Side-chain swaps in a minibinder against a DUF4325 domain-containing protein

Our target was a DUF4325 domain-containing protein from Gemmatimonadota, with this sequence: MSMHIDVGTVLRGTVCDLYSNLVTRPTGAAVRTAIEQQVSESPRPEVTTIDFSQVNLLDFSCADEIVAKLLLRYTSDDGQPGYLTFRGIHDGHIDPIETVLERHALALVSWHEGEAELFGHVEEVERAHWDVVCDHGPLTAEDVARMLHVAAPAARQQLDLLVRRRLLMIREDDCYAVPGTVRGTP

The starting minibinder had this sequence: SKNFIRYIVRVAVKRFKRRYRGKGSKEEMYKDIKKKIKKFMKENGIDPDLFTDEELLEIIKSA

Modelled complex:
Amino acid sequence: MSMHIDVGTVLRGTVCDLYSNLVTRPTGAAVRTAIEQQVSESPRPEVTTIDFSQVNLLDFSCADEIVAKLLLRYTSDDGQPGYLTFRGIHDGHIDPIETVLERHALALVSWHEGEAELFGHVEEVERAHWDVVCDHGPLTAEDVARMLHVAAPAARQQLDLLVRRRLLMIREDDCYAVPGTVRGTP
Amino acid sequence: SKNFIRYIVRVAVKRFKRRYRGKGSKEEMYKDIKKKIKKFMKENGIDPDLFTDEELLEIIKSA
């Protein structure tokens, strides 16, 4: 069960019909509040996709208010259930997003043309475990351990960390998957 | 292990390829990425000569 939020549509509903720039902190806060309202009104989606494809400019303040603060809603101790994924992040968005993610020690999953990428503050060992699941998943911890040539308990520790960070999901069959992976489709 | 380090290097290559802005040939891109990978390895305490040039090129092409 998933939800898709077009940030450009929210921005235009918040500012005006023709506006496509996420600049100034008050604008970012208003857009984040509107997104939070939409999420709170939906029957608890497992994955919520935040789509930046209609956003032209994105400054650091709006990246902080929207990307960082939404992620903190999910990863904090009393966090929102479910997972966030992102799409439509283009070249002009990357620097502000990477900067705020590094400042907060956060990371996110971004989808582009059916491929997932990990942005932000992630240790290289974590990236390797995430990458194996992204390329070959869904996988058990034992599968990942075999592919990376590491001990199974060490692989499970890294994968469980990634689940706590909401960068991987664990399924009922004990397989790890990237949030937004299409399950069981033809 | 060398296999595990290969995966770490592969992930770094993927990031460098995604962010590459050079206008040259594919071969110039591979040369530039090879330089970035050797710097990355050095910064992370990995011997930059752990892989031969042939091995690095294979990782760069396949990542």

All the structures and effects on binding described here came from computer prediction, and none was measured in a laboratory.

In the first trial, the starting design served as the parent sequence, meaning the best design so far, and the swap was Phe4 to Tyr. This phenylalanine, in the binder's first helix, nestled among the target's Val125, His129, Leu148 and Val150. Taken on its own, the swap was predicted to strongly disfavor binding. The variant could not be placed reliably on the target, so we can only infer that the added hydroxyl was unwelcome in a largely nonpolar pocket. Phe4 stayed.

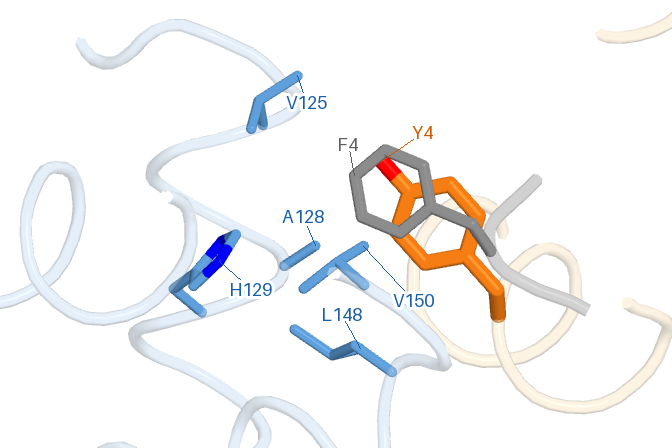
Phe4 to Tyr, with the old side chain in gray, the new one in orange, and the target's Val125, Ala128, His129, Leu148 and Val150 in blue. Each close-up shows one of several predicted models, with close polar atoms joined by dashes; a bond that most other predictions lack is treated as absent in the text.

The second trial moved along the same helix and changed Arg10 to Ser. The arginine had formed salt bridges with the target's Asp131 and Asp135. Predicted affinity went down sharply, and no dependable picture of the complex emerged. A short, neutral serine presumably could neither reach those aspartates nor balance their charge, and the arginine was kept.

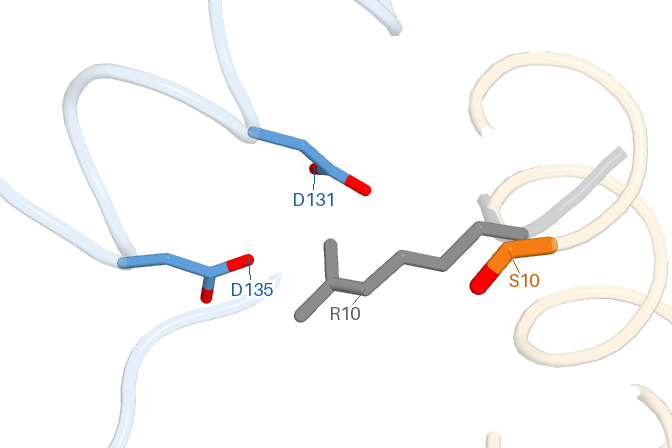
Arg10 to Ser, beside the target's Asp131 and Asp135.

Next came Tyr7 to Glu, also in the first helix, where the tyrosine had rested against the target's Val132 and Leu148. With glutamate in place, the binder was predicted to outbind the parent sequence by a wide margin, and the swap was carried forward. Glu7 still touched Leu148 but no longer Val132. Elsewhere, the binder's Arg18 lost its salt bridge to the target's Glu117, and the binder's Arg19 lost contact with the target's Ile94. Those losses do not explain the gain. One possibility is that glutamate steadied the binder's own helix, since it sat about a turn from the positive Arg10.

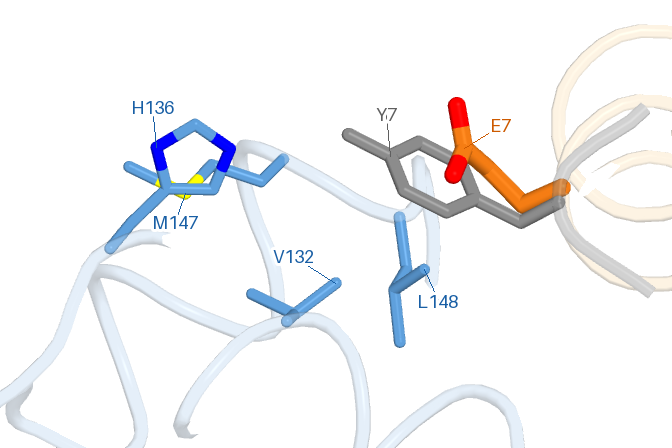
Tyr7 to Glu, with the target's Val132, His136, Met147 and Leu148.

The fourth trial changed Val11 to Asp, in the middle of that helix. The valine had lain against the target's Arg127 and Asp131. Once aspartate was swapped in, the design ended up a much weaker binder in the prediction, with no trustworthy bound arrangement. A negative charge so close to Asp131 was probably repelled, and aspartate is also a poor helix former. Val11 remained.

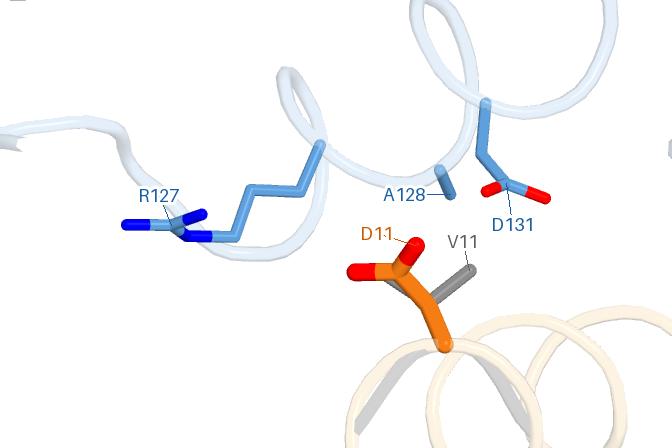
Val11 to Asp, overlaid on the parent sequence's pose, near the target's Arg127, Ala128 and Asp131.

A turn further along, the fifth trial took Arg15 to Tyr. This arginine had mixed surroundings: it made a salt bridge with the target's Glu124, but also leaned on the target's Arg127, which carries a like charge. The tyrosine variant showed far poorer predicted binding and was dropped. Its position on the target was uncertain, but the result suggested that the pairing with Glu124 was worth more than any relief from repulsion.

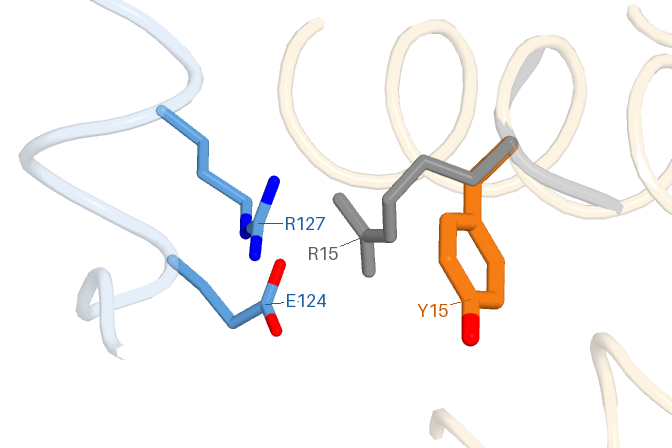
Arg15 to Tyr, overlaid on the parent sequence's pose, with the target's Glu124 and Arg127.

The sixth trial returned to the start of the helix for Asn3 to His. The asparagine had touched the target's His149. By itself, this swap was predicted to strongly favor binding, and it joined Glu7 in the parent sequence. His3 kept the contact with His149, settled against the target's Leu148, and made a hydrogen bond to the backbone of the target's Met147. The ring likely helped by offering a flat packing surface and a well-placed polar nitrogen together.

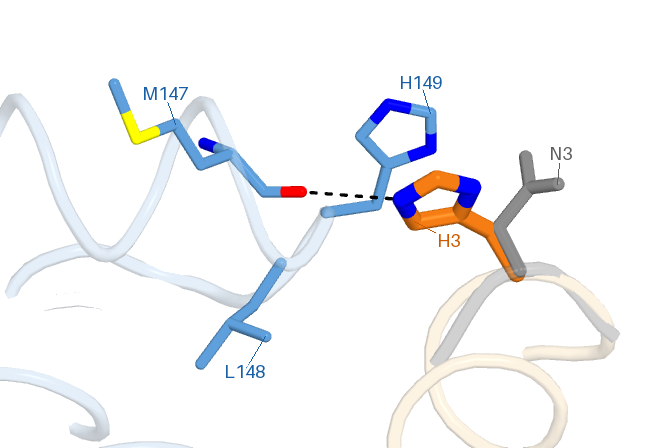
Asn3 to His, alongside the target's Met147, Leu148 and His149.

In the seventh trial, the swap was Ser1 to Tyr, in the loop at the binder's very beginning. The serine had only grazed the target's His149. Predicted affinity fell steeply, and the serine was retained. The variant had no well-defined placement, and so faint an original contact does not account for so large an effect.

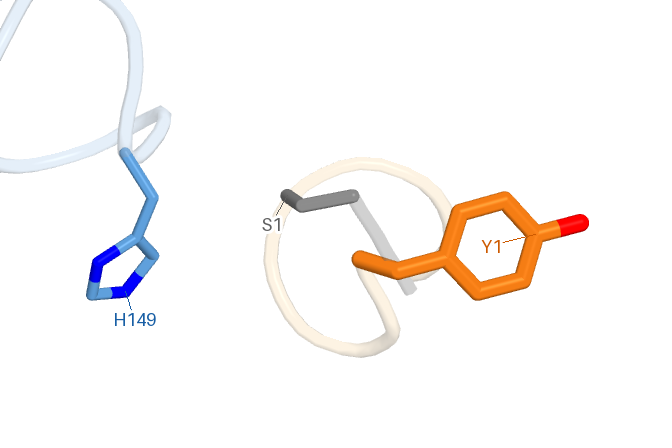
Ser1 to Tyr, near the target's His149.

The eighth trial changed Arg15 to Ala, at the helix position that paired with the target's Glu124 and lay beside its Arg127. With alanine in place, the binder was expected to fall far short of the parent sequence, and the modelled complex was unreliable. Since a small residue and a large aromatic one had fared alike, the likely common cause was loss of the long, positive side chain that reached Glu124. Arg15 stayed.

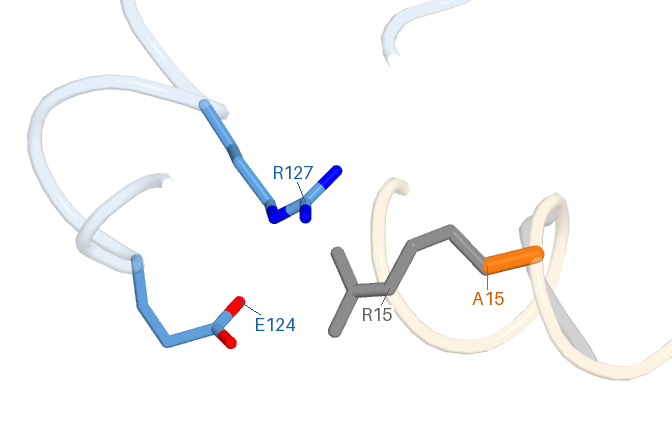
Arg15 to Ala, overlaid on the parent sequence's pose, with the target's Glu124 and Arg127.

Then came its neighbor in the helix, with Lys14 to His. Like Arg10, this lysine had formed salt bridges with the target's Asp131 and Asp135. Swapping in histidine left a much weaker predicted binder, whose place on the target could not be settled. Histidine is shorter and mostly uncharged at neutral pH, so it was probably a poor partner for this acidic patch. The lysine was kept.

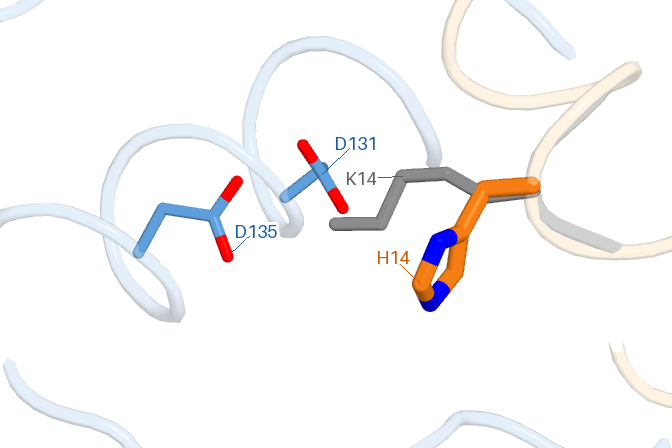
Lys14 to His, overlaid on the parent sequence's pose, beside the target's Asp131 and Asp135.

The tenth trial changed Phe4 to Ile, in the pocket lined by the target's Val125, His129, Leu148 and Val150. The variant showed much poorer computed binding and was set aside. Isoleucine merely brushed Leu148 and Val150, while the binder's His3 lost its hydrogen bond to Met147 and its contact with Leu148. The binder's Ile8 and Arg19 picked up contacts with the target's Glu124 and Phe119, respectively, but these did not compensate. Together with the tyrosine result, this suggested that the pocket called for the reach of an aromatic ring without a polar tip.

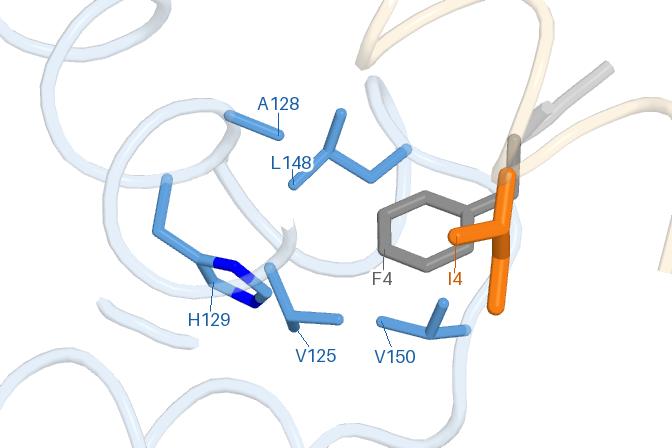
Phe4 to Ile, among the target's Val125, Ala128, His129, Leu148 and Val150.

The eleventh trial went to the far end of the first helix for Arg19 to Phe. The arginine had made salt bridges with the target's Glu98 and Glu117. Taken alone, the swap was predicted to weigh heavily against binding, so it was not kept. There was no credible bound structure to inspect, but a nonpolar ring presumably had little to offer those carboxylates.

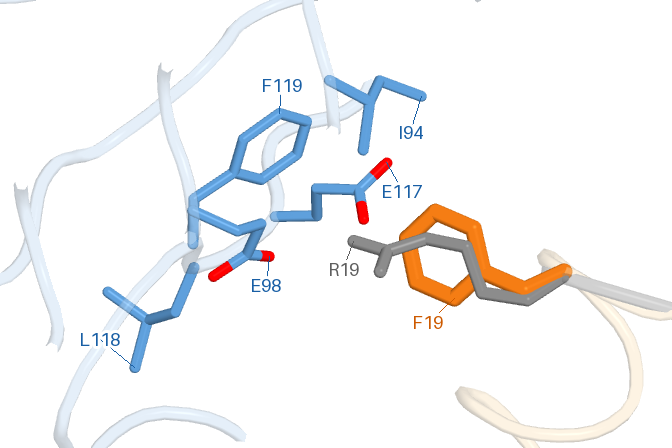
Arg19 to Phe, overlaid on the parent sequence's pose, with the target's Ile94, Glu98, Glu117, Leu118 and Phe119.

In the binder's second helix, the twelfth trial changed Phe40 to His. The phenylalanine had rested on the target's Glu124. Predicted affinity stayed about the same, and the parent sequence was left as it was. Histidine preserved the packing and added a hydrogen bond to Glu124. Perhaps that bond only repaid the cost of taking polar groups out of water, a common reason why an extra hydrogen bond brings no net gain.

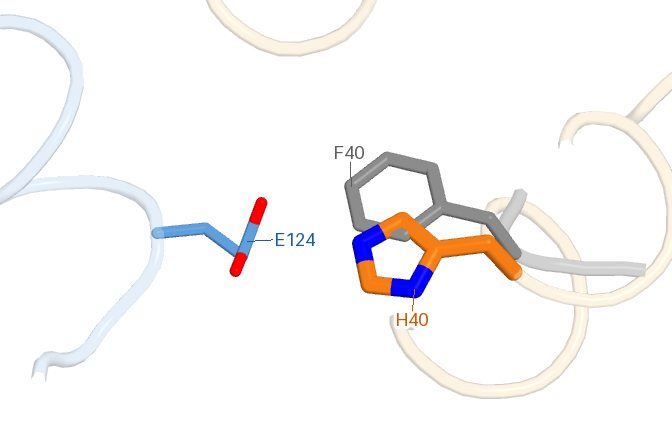
Phe40 to His, next to the target's Glu124.

The thirteenth trial took Arg19 to His, again replacing the partner of the target's Glu98 and Glu117. With histidine there, the binder was predicted to underperform the parent sequence, and arginine stayed. His19 made a hydrogen bond to Glu117, but the salt bridges were gone. Keeping some polar contact may be why the setback was milder than with phenylalanine.

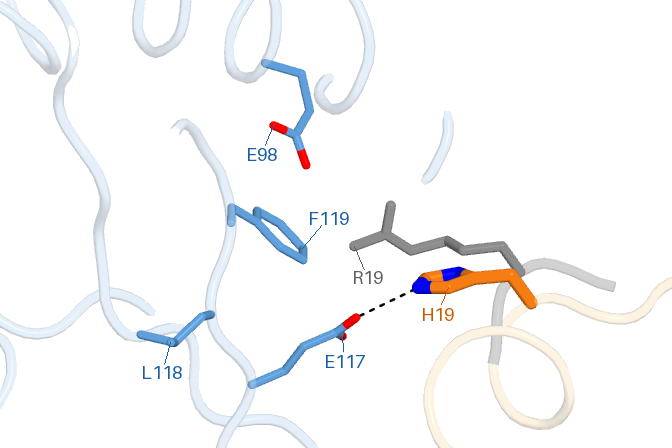
Arg19 to His, with the target's Glu98, Glu117, Leu118 and Phe119.

The fourteenth trial changed His3 to Val. This histidine had hydrogen bonded to the backbone of the target's Met147 and lain against its Leu148 and His149. With valine swapped in, the design came out as a weaker predicted binder, and His3 was retained. Valine still touched Leu148 and His149, but its side chain could not make the hydrogen bond. Meanwhile, the binder's Glu7 came against the target's Ala128 and Val132 and close to the like charge of its Asp131. That repulsion may have contributed, though the missing backbone bond was what valine shared with the original asparagine.

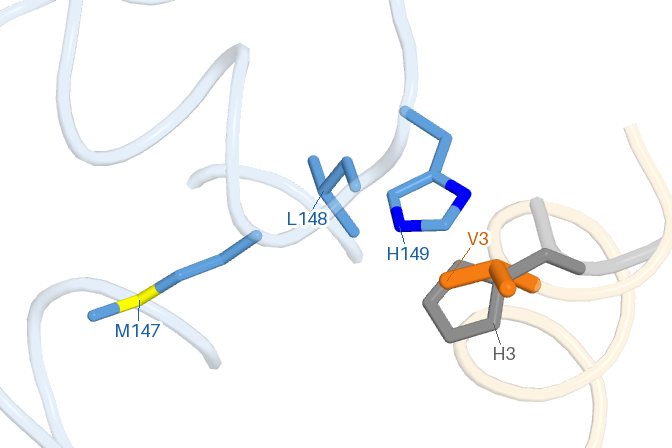
His3 to Val, alongside the target's Met147, Leu148 and His149.

In the fifteenth trial, the swap was Arg19 to Pro, at the helix position bridging to the target's Glu98 and Glu117. The variant showed far poorer modelled binding and was discarded. Proline made no lasting contact with the target, and the binder's Arg21 lost its salt bridge to the target's Asp91 as well. Besides removing the charge, proline may have distorted the end of the helix and displaced the following loop.

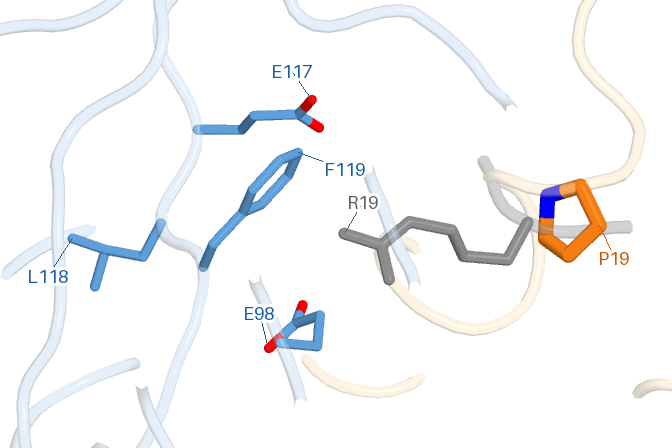
Arg19 to Pro, with the target's Glu98, Glu117, Leu118 and Phe119.

The sixteenth trial fell in that loop and changed Arg21 to Ile, where the arginine had paired with the target's Asp91. On its own, this swap was computed to strongly disfavor binding, and Arg21 stayed. Isoleucine found no consistent partner on the target. The salt bridge therefore seemed to matter a good deal, even though it came from outside the main binding helix.

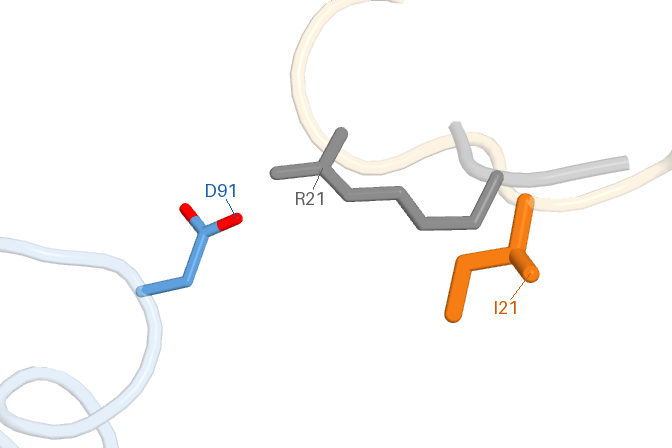
Arg21 to Ile, near the target's Asp91.

The seventeenth trial changed Glu7 to Gln, back in the first helix, where glutamate had touched the target's Leu148. Predicted affinity went down, and Glu7 was kept. Yet glutamine held on to Leu148, reached the target's Ala128 and hydrogen bonded to its Asp131, while the binder's Phe4 also gained contact with Ala128. Again, the contacts at this position did not explain the outcome. Because glutamine is so close to glutamate in shape, the negative charge itself may have been useful, possibly within the binder's strongly positive helix.

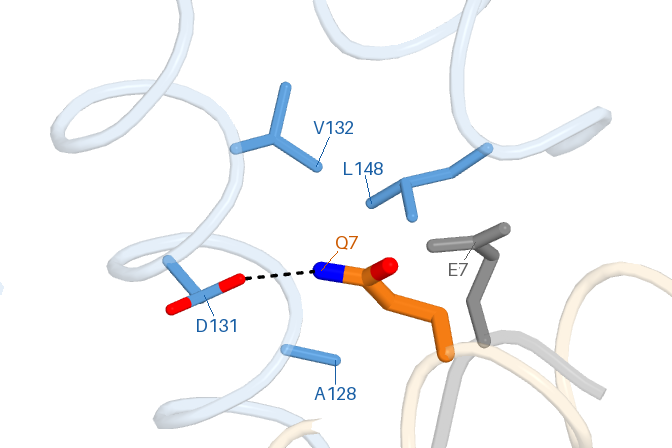
Glu7 to Gln, with the target's Ala128, Asp131, Val132 and Leu148.

The best design overall carried Asn3 to His and Tyr7 to Glu. It ranked far above the start in predicted binding, and its interface was modelled with confidence. Its sequence was: SKHFIREIVRVAVKRFKRRYRGKGSKEEMYKDIKKKIKKFMKENGIDPDLFTDEELLEIIKSA

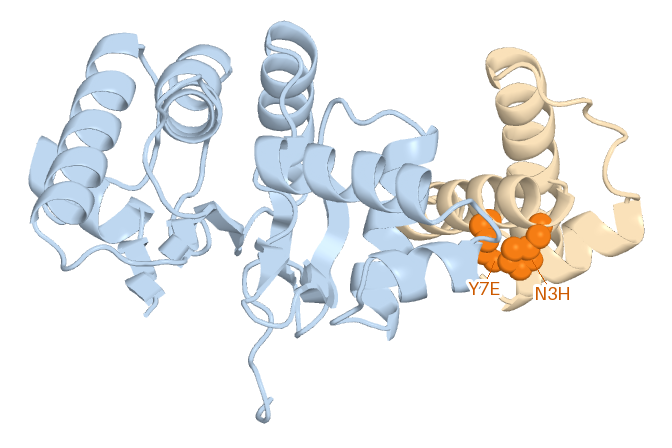
The whole final complex, with the target in pale blue, the binder in pale orange, and the side chains from Asn3 to His and Tyr7 to Glu as orange spheres.

So what did this target want from a binder? The predictions favored a helix anchored at one end by rings. Phe4 filled the pocket formed by the target's Val125, His129, Leu148 and Val150, and His3 packed next to it while bonding to the target's backbone at Met147. Beyond that anchor, they favored long, positive side chains facing the target's acids: Arg10 and Lys14 for Asp131 and Asp135, Arg15 for Glu124, Arg19 for Glu98 and Glu117, and Arg21 for Asp91. They also preferred nonpolar valine to aspartate at binder position 11, and glutamate to tyrosine or glutamine at position 7, while position 40 accepted either phenylalanine or histidine.

The things to avoid, as far as the predictions went, were neutral replacements for those positive residues, a hydroxyl or a smaller branched side chain at position 4, an acid at position 11, proline at position 19, and tyrosine at position 1. Extra contacts alone did not reliably improve predicted binding, so the safer course was to preserve the ring anchor and the charge pairing.